Mutations at the interface of an antibody Fv with a bacterial BON domain-containing protein

Target, a bacterial BON domain-containing protein or one domain of it: MSETLASMEDHHEPQLYEIRLKGHLDARWANRFEGLTITLEENGDTLLTGPVVDQAALHGLLKKVRDLGLPLVSVSPVEPGPPTTPGTGQADASNVKS

Starting Fv: VH: QVQLQESGPGLVKPSETLSLTCTVSGFSVSSNLLHWVRQAPGKGLEWLGVIWSNGIAIYNTPFTSRLTISVDTSKNQFSLKLSSVTAADTAVYYCARLIVSNNPHWGQGTLVTVSS VL: EIVLTQSPDFQSVTPKEKVTITCRASQSVSLNLHWYQQKPDQSPKLLIKHAYLLQSGIPSRFSGSGSGTDFTLTINSLEAEDAATYYCQQDYGQPYTFGQGTKLEIK

A model of the two together, with the target as the first chain:
């Protein structure tokens, strides 16, 4: 294996995503969403918050959401992103982390 | 204006049932995940369990046979009952909203002493 | 059960110094690691959620880092009011667990 490939793959943090559902989850679904922080909100929504390493992982998570039967309201990255985390990529205007 | 407040007897005899109520204002017990956490004197925090908005509770493993968490939506309260208590159950008991998208709030805590 | 082990258990620190507290999980908790502060006779207070997200109203001298199994809480330029016990907590999987705590004293 080349040092270049290993170096590129090990340097970034997963992106936190927020998935909003219409309706409250019940407790029997808690284990299906291990690795996510579950919030039930006053407006009747459920918020699932957690790291997503790539698009395949996001699609897998959305498939689990589809299986719930609750309407999907939104899928959004959490802002701010990890500002000093290795692997967030380089800043747009600079490769400097000072 | 969010407030959680624990209430109940501060002294419980061994082998009896410890019973606490958390009274909630500023949000609905039926619209949030609500937790019980305890802290033995001089010790760390121990998660006891959570109740979901549909009234189903999930308990920490050592407590599954002794602990009941329930909700009373008409009074905006949720409760803890711990049966067959011993001195090891002496602790400050907290009710809390731990979920990160809402600002987390903890009750003040109430000391329950298990003693003859 | 996911065990969280903090280090050190206790530290006596001079004001203005940098403090680092670590939390190690027995298995990966990804970013589901949160930090609390508890002062004597008070309820715990959330400082940082999801390893690095500083909570509103918490001074910027607090920061968090890490993912997976190794996490760090850093206090840059410690203030006297930071004397407290600090706990990490995971919500990756049930049961939720706390670390054993790190007590900081100010010299």
């Amino acid at each position: 294996m080349s040092e270049t490939l290993a170096s590129m793959e090990d340097h970034h943090e997963p992106q936190l995503y927020e998935i909003r559902l219409k309706g409250h989850l019940d407790a029997r679904w808690a284990n299906r969403f291990e690795g996510l922080t579950i919030t039930l909100e006053e407006n009747g929504d459920t918020l699932l918050t957690g790291p997503v390493v790539d698009q395949a992982a996001l699609h897998g998570l959305l498939k689990k959401v589809r299986d719930l039967g609750l309407p999907l309201v939104s899928v959004s990255p959490v802002e701010p992103g990890p500002p000093t985390t290795p692997g967030t990529g380089q800043a747009d205007a600079s490769n400097v982390k000072s | 204006q969010v407030q959680l407040q624990e209430s109940g007897p501060g002294l419980v005899k061994p082998s009896e049932t410890l019973s606490l109520t958390c009274t909630v204002s500023g949000f609905s017990v039926s619209s949030n995940l609500l937790h019980w956490v305890r802290q033995a004197p001089g010790k760390g925090l121990e998660w006891l369990g959570v109740i979901w908005s549909n009234g189903i509770a999930i308990y920490n493993t050592p407590f599954t046979s002794r602990l009941t968490i329930s909700v009373d939506t008409s009074k905006n309260q949720f409760s803890l009952k711990l049966s067959s208590v011993t001195a090891a159950d002496t602790a400050v008991y907290y009710c809390a909203r731990l979920i990160v998208s809402n600002n987390p709030h903890w009750g003040q805590g109430t000391l329950v002493t298990v003693s003859s | 059960e996911i065990v969280l082990t903090q280090s050190p258990d206790f530290q006596s620190v001079t004001p203005k110094e940098k403090v680092t507290i670590t939390c190690r999980a027995s298995q990966s908790v990804s970013l589901n690691l949160h930090w609390y502060q508890q002062k004597p006779d008070q309820s715990p207070k959330l400082l940082i959620k999801h390893a690095y997200l500083l909570q509103s109203g918490i001074p910027s001298r607090f920061s968090g880092s890490g993912s997976g199994t190794d996490f760090t809480l850093t206090i840059n330029s410690l203030e006297a009011e930071d004397a407290a016990t600090y706990y990490c907590q995971q919500d990756y999987g049930q049961p939720y667990t706390f670390g054993q705590g790190t007590k900081l004293e100010i010299k």

Residues are numbered sequentially along each chain. All structures and binding outcomes are computed predictions, not measurements.

The site comprises target strand residues L16, T37 to E41, T49 and P51, with adjoining loops and a helix. The heavy chain covers target H24 to A30 and T37 to E42, while the light chain meets target L16, G35, T37 and P51. Each design is made from, and compared with, the best design so far, called the parent.

(1) In terms of binding the target, heavy-chain I99V is predicted to make the Fv far inferior to the parent. This CDR-H3 isoleucine rests against target T39, whereas the valine variant has no reliable placement. Valine is one carbon smaller, so the contact may depend on the reach of isoleucine.

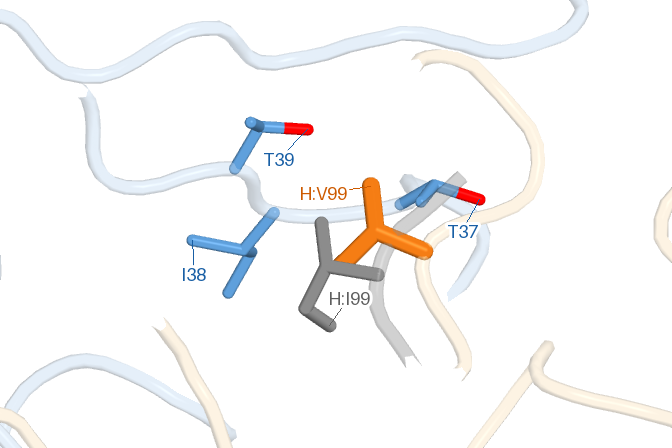
Heavy-chain I99V beside target T37, I38 and T39, with the old side chain gray, the new one orange and target residues blue. Only one of the repeated predictions is pictured each time, with dashes for its possible hydrogen bonds; the discussion ignores those that don't recur across predictions.

(2) Heavy-chain F27N with light-chain L53F, when compared with the parent, produces much looser predicted binding. Heavy-chain F27 only grazes target E42, while light-chain L53 makes a nonpolar contact with target L16. The variant cannot be docked with confidence. Losing the heavy-chain ring may unsettle CDR-H1, or the new ring may crowd CDR-L2.

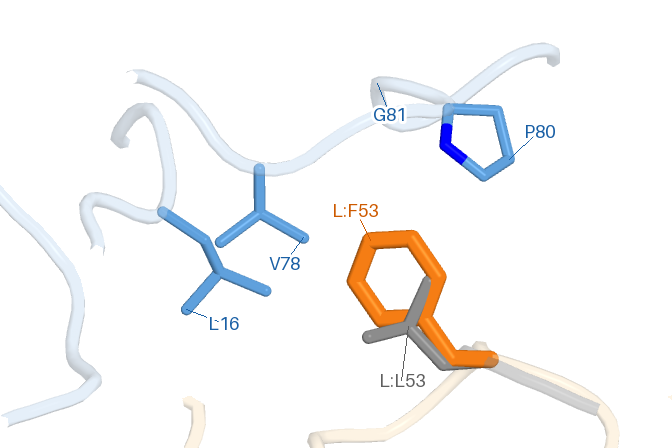
Light-chain L53F, overlaid on the parent's pose, near target L16, V78, P80 and G81.

(3) There is reason to expect that heavy-chain I99P makes binding weaker. The isoleucine lying against target T39 is removed, and the binding mode becomes uncertain. Like valine, proline has less reach, which again suggests that length matters here. The contacts do not explain why proline costs less than valine.

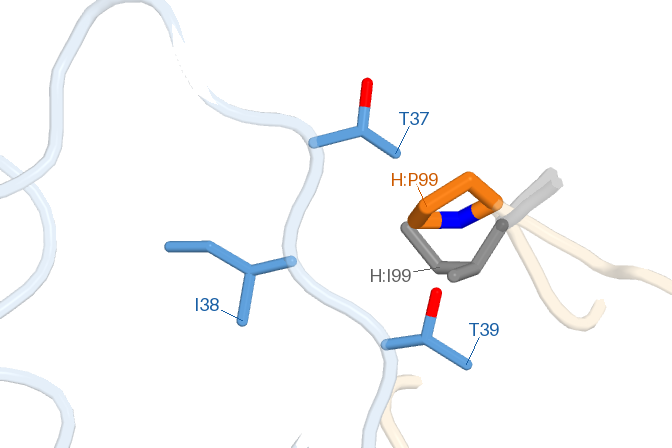
Heavy-chain I99P beside target T37, I38 and T39.

(4) Under heavy-chain S30H and light-chain N32H, modelled binding is far worse. Heavy-chain S30 merely brushes target H24, but light-chain N32 hydrogen-bonds to target T37 and the backbone of G35. No dependable complex emerges. A histidine ring may fit poorly where the compact amide sits, although either mutation could be responsible.

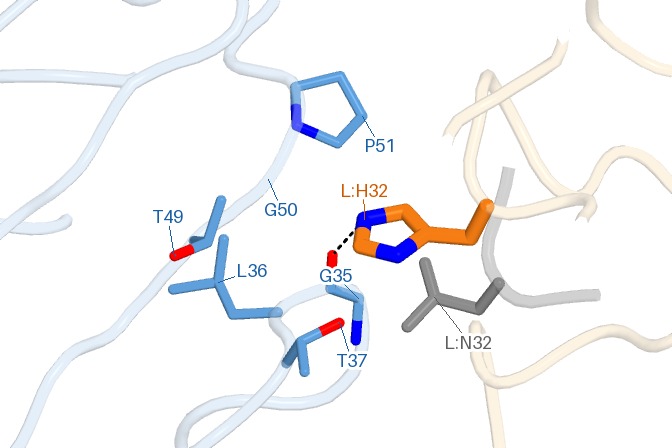
Light-chain N32H with target G35 to T37 and T49 to P51.

(5) Heavy-chain F27R with light-chain Y92L is predicted to make the Fv an inferior binder to the parent. Light-chain Y92 lies against target G35, and their backbones share a hydrogen bond. Leucine could in principle keep that bond, but the variant's position is unresolved. Heavy-chain F27 hardly contacts the target, so any effect of the arginine may act through loop shape.

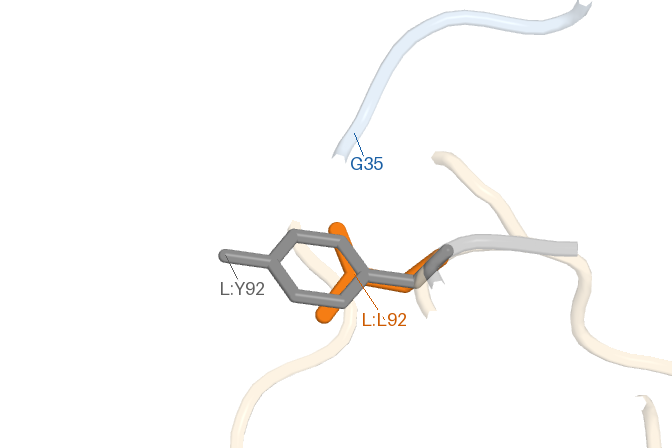
Light-chain Y92L beside target G35.

(6) Heavy-chain W52R with light-chain N32Y produces much looser computed binding than the parent. Heavy-chain W52 spreads across target L25, D26, A27, A30 and I38, a patch that a flexible, charged arginine probably covers poorly. Tyrosine also adds bulk where light-chain N32 bonds to target G35 and T37. No convincing pose remains, and the two effects cannot be separated.

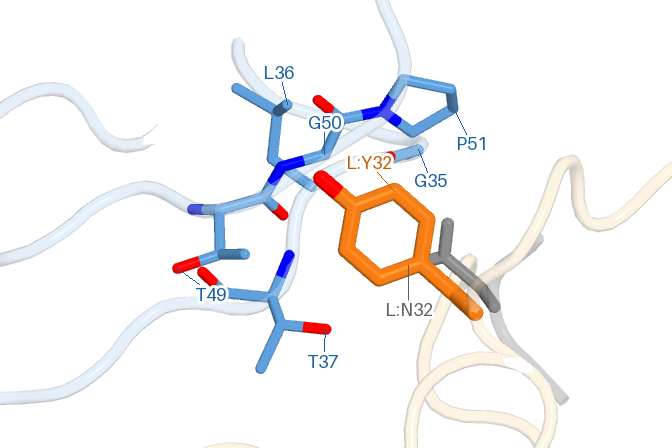
Light-chain N32Y, overlaid on the parent's pose, with target G35 to T37 and T49 to P51.

(7) There is reason to expect that heavy-chain S53T and N54D make binding stronger. The threonine keeps the serine's hydrogen bond to target H24 and, with an added methyl group, now presses against H24 and L40. The asparagine only skims target D26 and A27, whereas the aspartate contacts D26 and accepts a hydrogen bond from the A27 backbone. Heavy-chain W52 also reaches target L40. These gains apparently outweigh the like charge of target D26 and three lost contacts: heavy-chain L33 with target I38, light-chain Y52 with target L16, and the light-chain N32 hydrogen bond to target G35. Both mutations are carried forward.

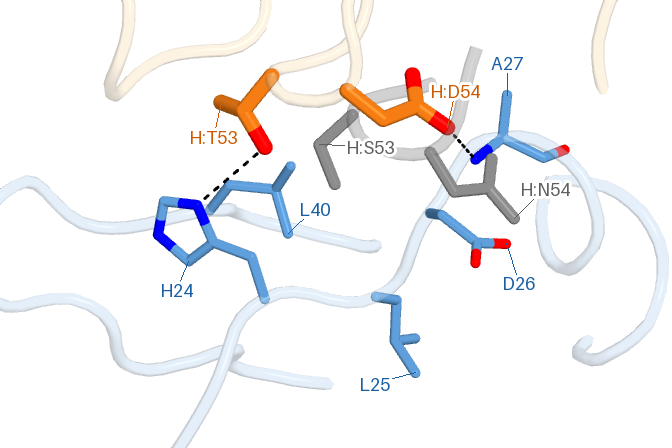
Heavy-chain S53T and N54D with target H24 to A27 and L40.

(8) Under heavy-chain L33M, predicted binding is better. Both side chains sit against target L40, and light-chain Y52 regains its contact with target L16. The longer, unbranched methionine may adapt more easily to the target leucine while keeping the contact nonpolar. This design becomes the parent.

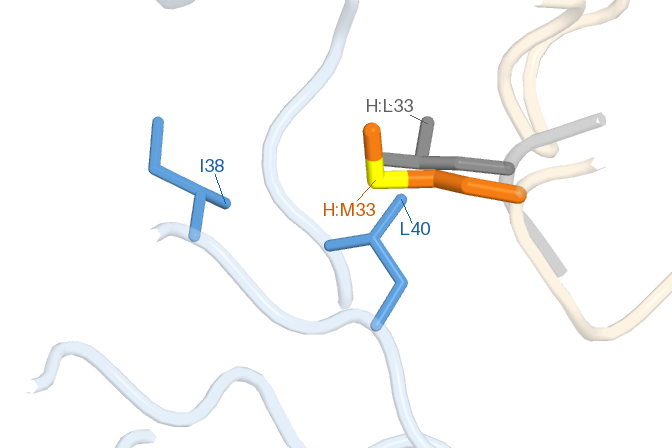
Heavy-chain L33M beside target I38 and L40.

(9) In terms of binding, heavy-chain M33V is expected to leave the Fv far inferior to the parent. Without the methionine against target L40, no clear binding mode is found. Valine is short and branches close to the backbone, so it probably cannot span the gap.

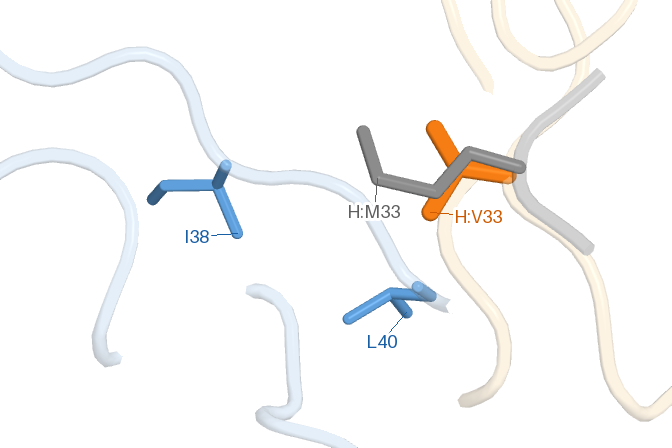
Heavy-chain M33V beside target I38 and L40.

(10) Heavy-chain N32R and W52N, compared with the parent, produce much looser modelled binding. Heavy-chain N32 hydrogen-bonds to target E42, and W52 covers the patch running from target L25 to L40. The variant has no trustworthy placement. Arginine could in principle pair with the glutamate, but it may be too long, and asparagine offers little of the tryptophan's surface.

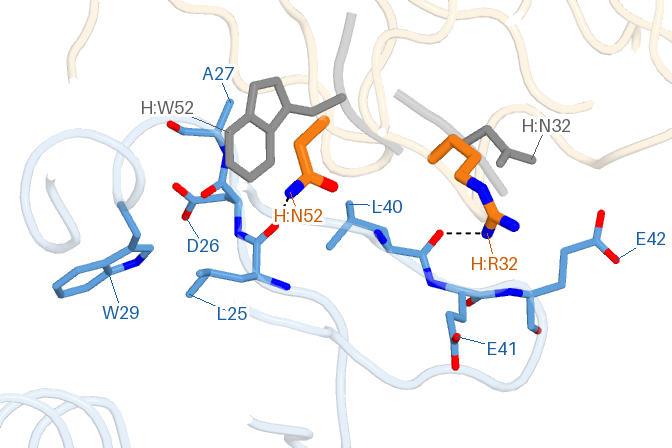
Heavy-chain W52N and N32R with target L25 to A27, W29 and L40 to E42.

(11) There is reason to expect that heavy-chain N32D with light-chain L31I weakens binding. The aspartate loses the hydrogen bond to target E42 and only grazes L40, E41 and E42, plausibly because the glutamates repel it. The light-chain leucine touches target P14, L16 and P51, while isoleucine retains only P51. The Fv shifts, also losing the heavy-chain S28 backbone bond to target E42 and the light-chain Y52 contact with target L16.

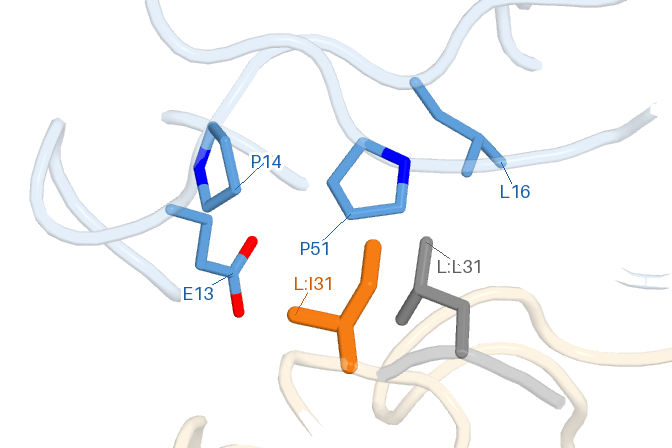
Light-chain L31I with target E13, P14, L16 and P51.

(12) Under heavy-chain N102Y and light-chain P95R, computed binding is better. Neither original residue has a stable target contact. The tyrosine extends from CDR-H3 to lie against target E41 and hydrogen-bond to it, while the arginine makes no lasting contact. Heavy-chain I99 again meets target T39, although heavy-chain D54 no longer rests on target D26 and light-chain Q94 loses a backbone bond to target N31. The tyrosine offers the more visible explanation, but neither mutation is tested alone. Both are carried forward.

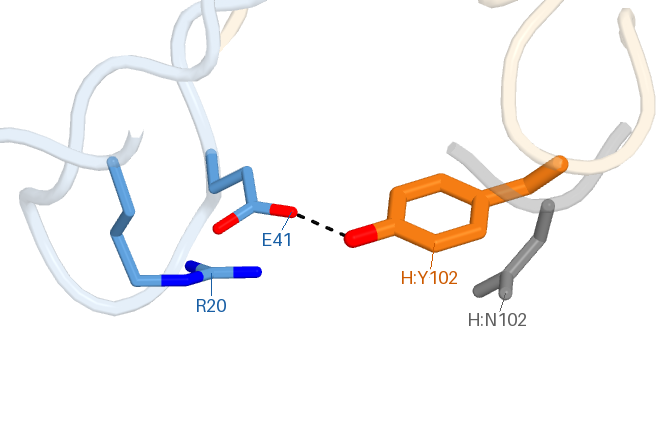
Heavy-chain N102Y near target R20 and E41.

(13) Light-chain H50R is predicted to make the Fv far inferior to the parent in binding. Arginine touches target L16 and T49, as histidine does, but the Fv moves. The hydrogen bond from heavy-chain Y102 to target E41 disappears, as do the contacts of light-chain N32 and Y52 with target G35 and L16, respectively. A long, charged side chain seems to fit here only at the expense of contacts elsewhere.

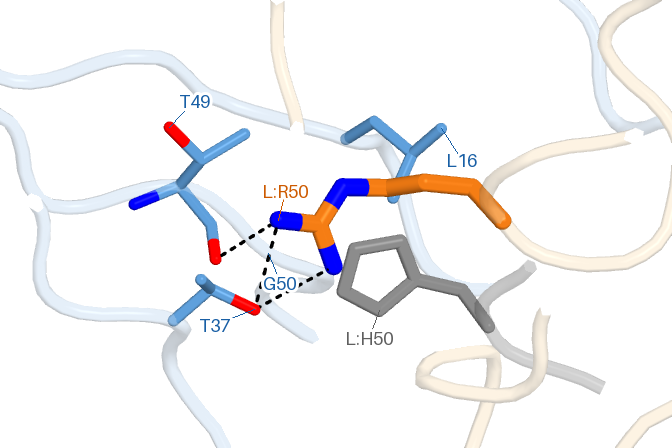
Light-chain H50R with target L16, T37, T49 and G50.

(14) Heavy-chain M33I with light-chain Q94M produces looser predicted binding than the parent. Isoleucine still meets target L40, and the light-chain methionine keeps the contact with target A30 and adds N31. The contacts therefore do not explain the decline. Isoleucine shares valine's branching and may suit heavy-chain position 33 poorly, but the light-chain mutation could also contribute.

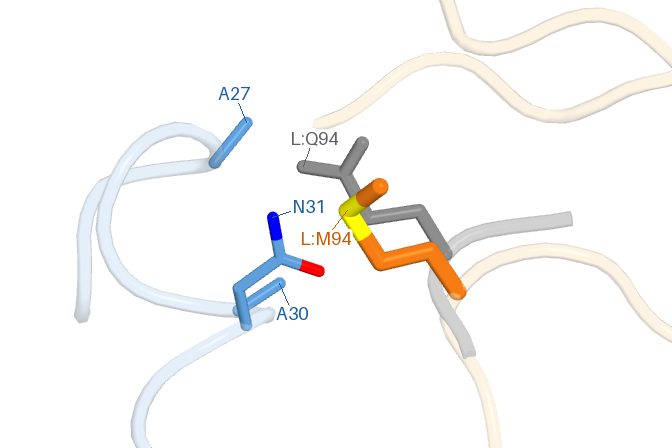
Light-chain Q94M beside target A27, A30 and N31.

(15) There is reason to expect that heavy-chain M33Q and W52Q make binding much weaker. Both parent residues press on target L40, and the tryptophan also covers L25 to A27, A30 and I38. The variant cannot be positioned reliably. Two polar amides are probably poor substitutes for this largely nonpolar cluster, even though glutamine resembles methionine in length.

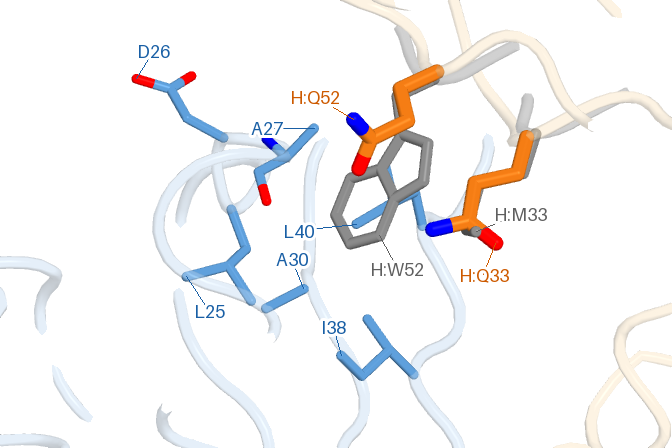
Heavy-chain W52Q and M33Q, overlaid on the parent's pose, with target L25 to A27, A30, I38 and L40.

Design 12 is the best overall, carrying heavy-chain L33M, S53T, N54D and N102Y and light-chain P95R. Its interface is modelled with confidence, and its predicted binding is far better than that of the starting Fv.

Final Fv: VH: QVQLQESGPGLVKPSETLSLTCTVSGFSVSSNMLHWVRQAPGKGLEWLGVIWTDGIAIYNTPFTSRLTISVDTSKNQFSLKLSSVTAADTAVYYCARLIVSYNPHWGQGTLVTVSS VL: EIVLTQSPDFQSVTPKEKVTITCRASQSVSLNLHWYQQKPDQSPKLLIKHAYLLQSGIPSRFSGSGSGTDFTLTINSLEAEDAATYYCQQDYGQRYTFGQGTKLEIK

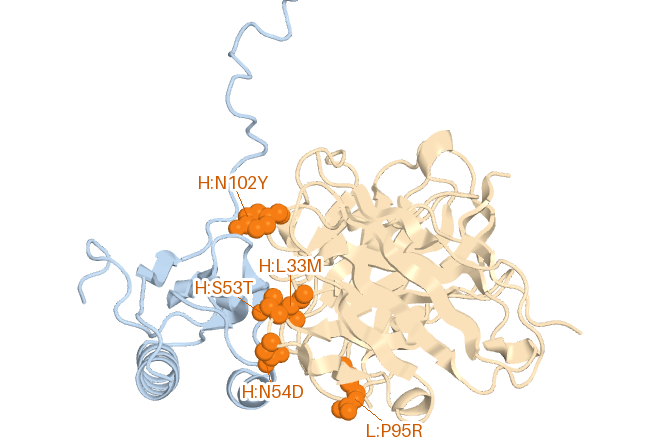
The final complex, with the target pale blue, the Fv pale orange and side chains that differ from the start as orange spheres.

Around target L40, the predictions favor a broad aromatic ring at heavy-chain 52 and a long, flexible, nonpolar side chain at 33, with isoleucine at 99 against target T39. They favor hydrogen bonds around this core, from heavy-chain T53 and D54 to target H24 and the A27 backbone, and from neutral heavy-chain N32 and Y102 to target E42 and E41. In the light chain, the favored design keeps L31, H50 and L53 against target L16, N32 and Y92 at target G35, and D91 bonded to target T37.

Single mutations argue against valine at heavy-chain 33, valine or proline at heavy-chain 99, and arginine at light-chain 50. Paired mutations suggest, less firmly, avoiding the loss of the aromatic ring at heavy-chain 27 or 52, a charge at heavy-chain 32, and a bulky ring at light-chain 32.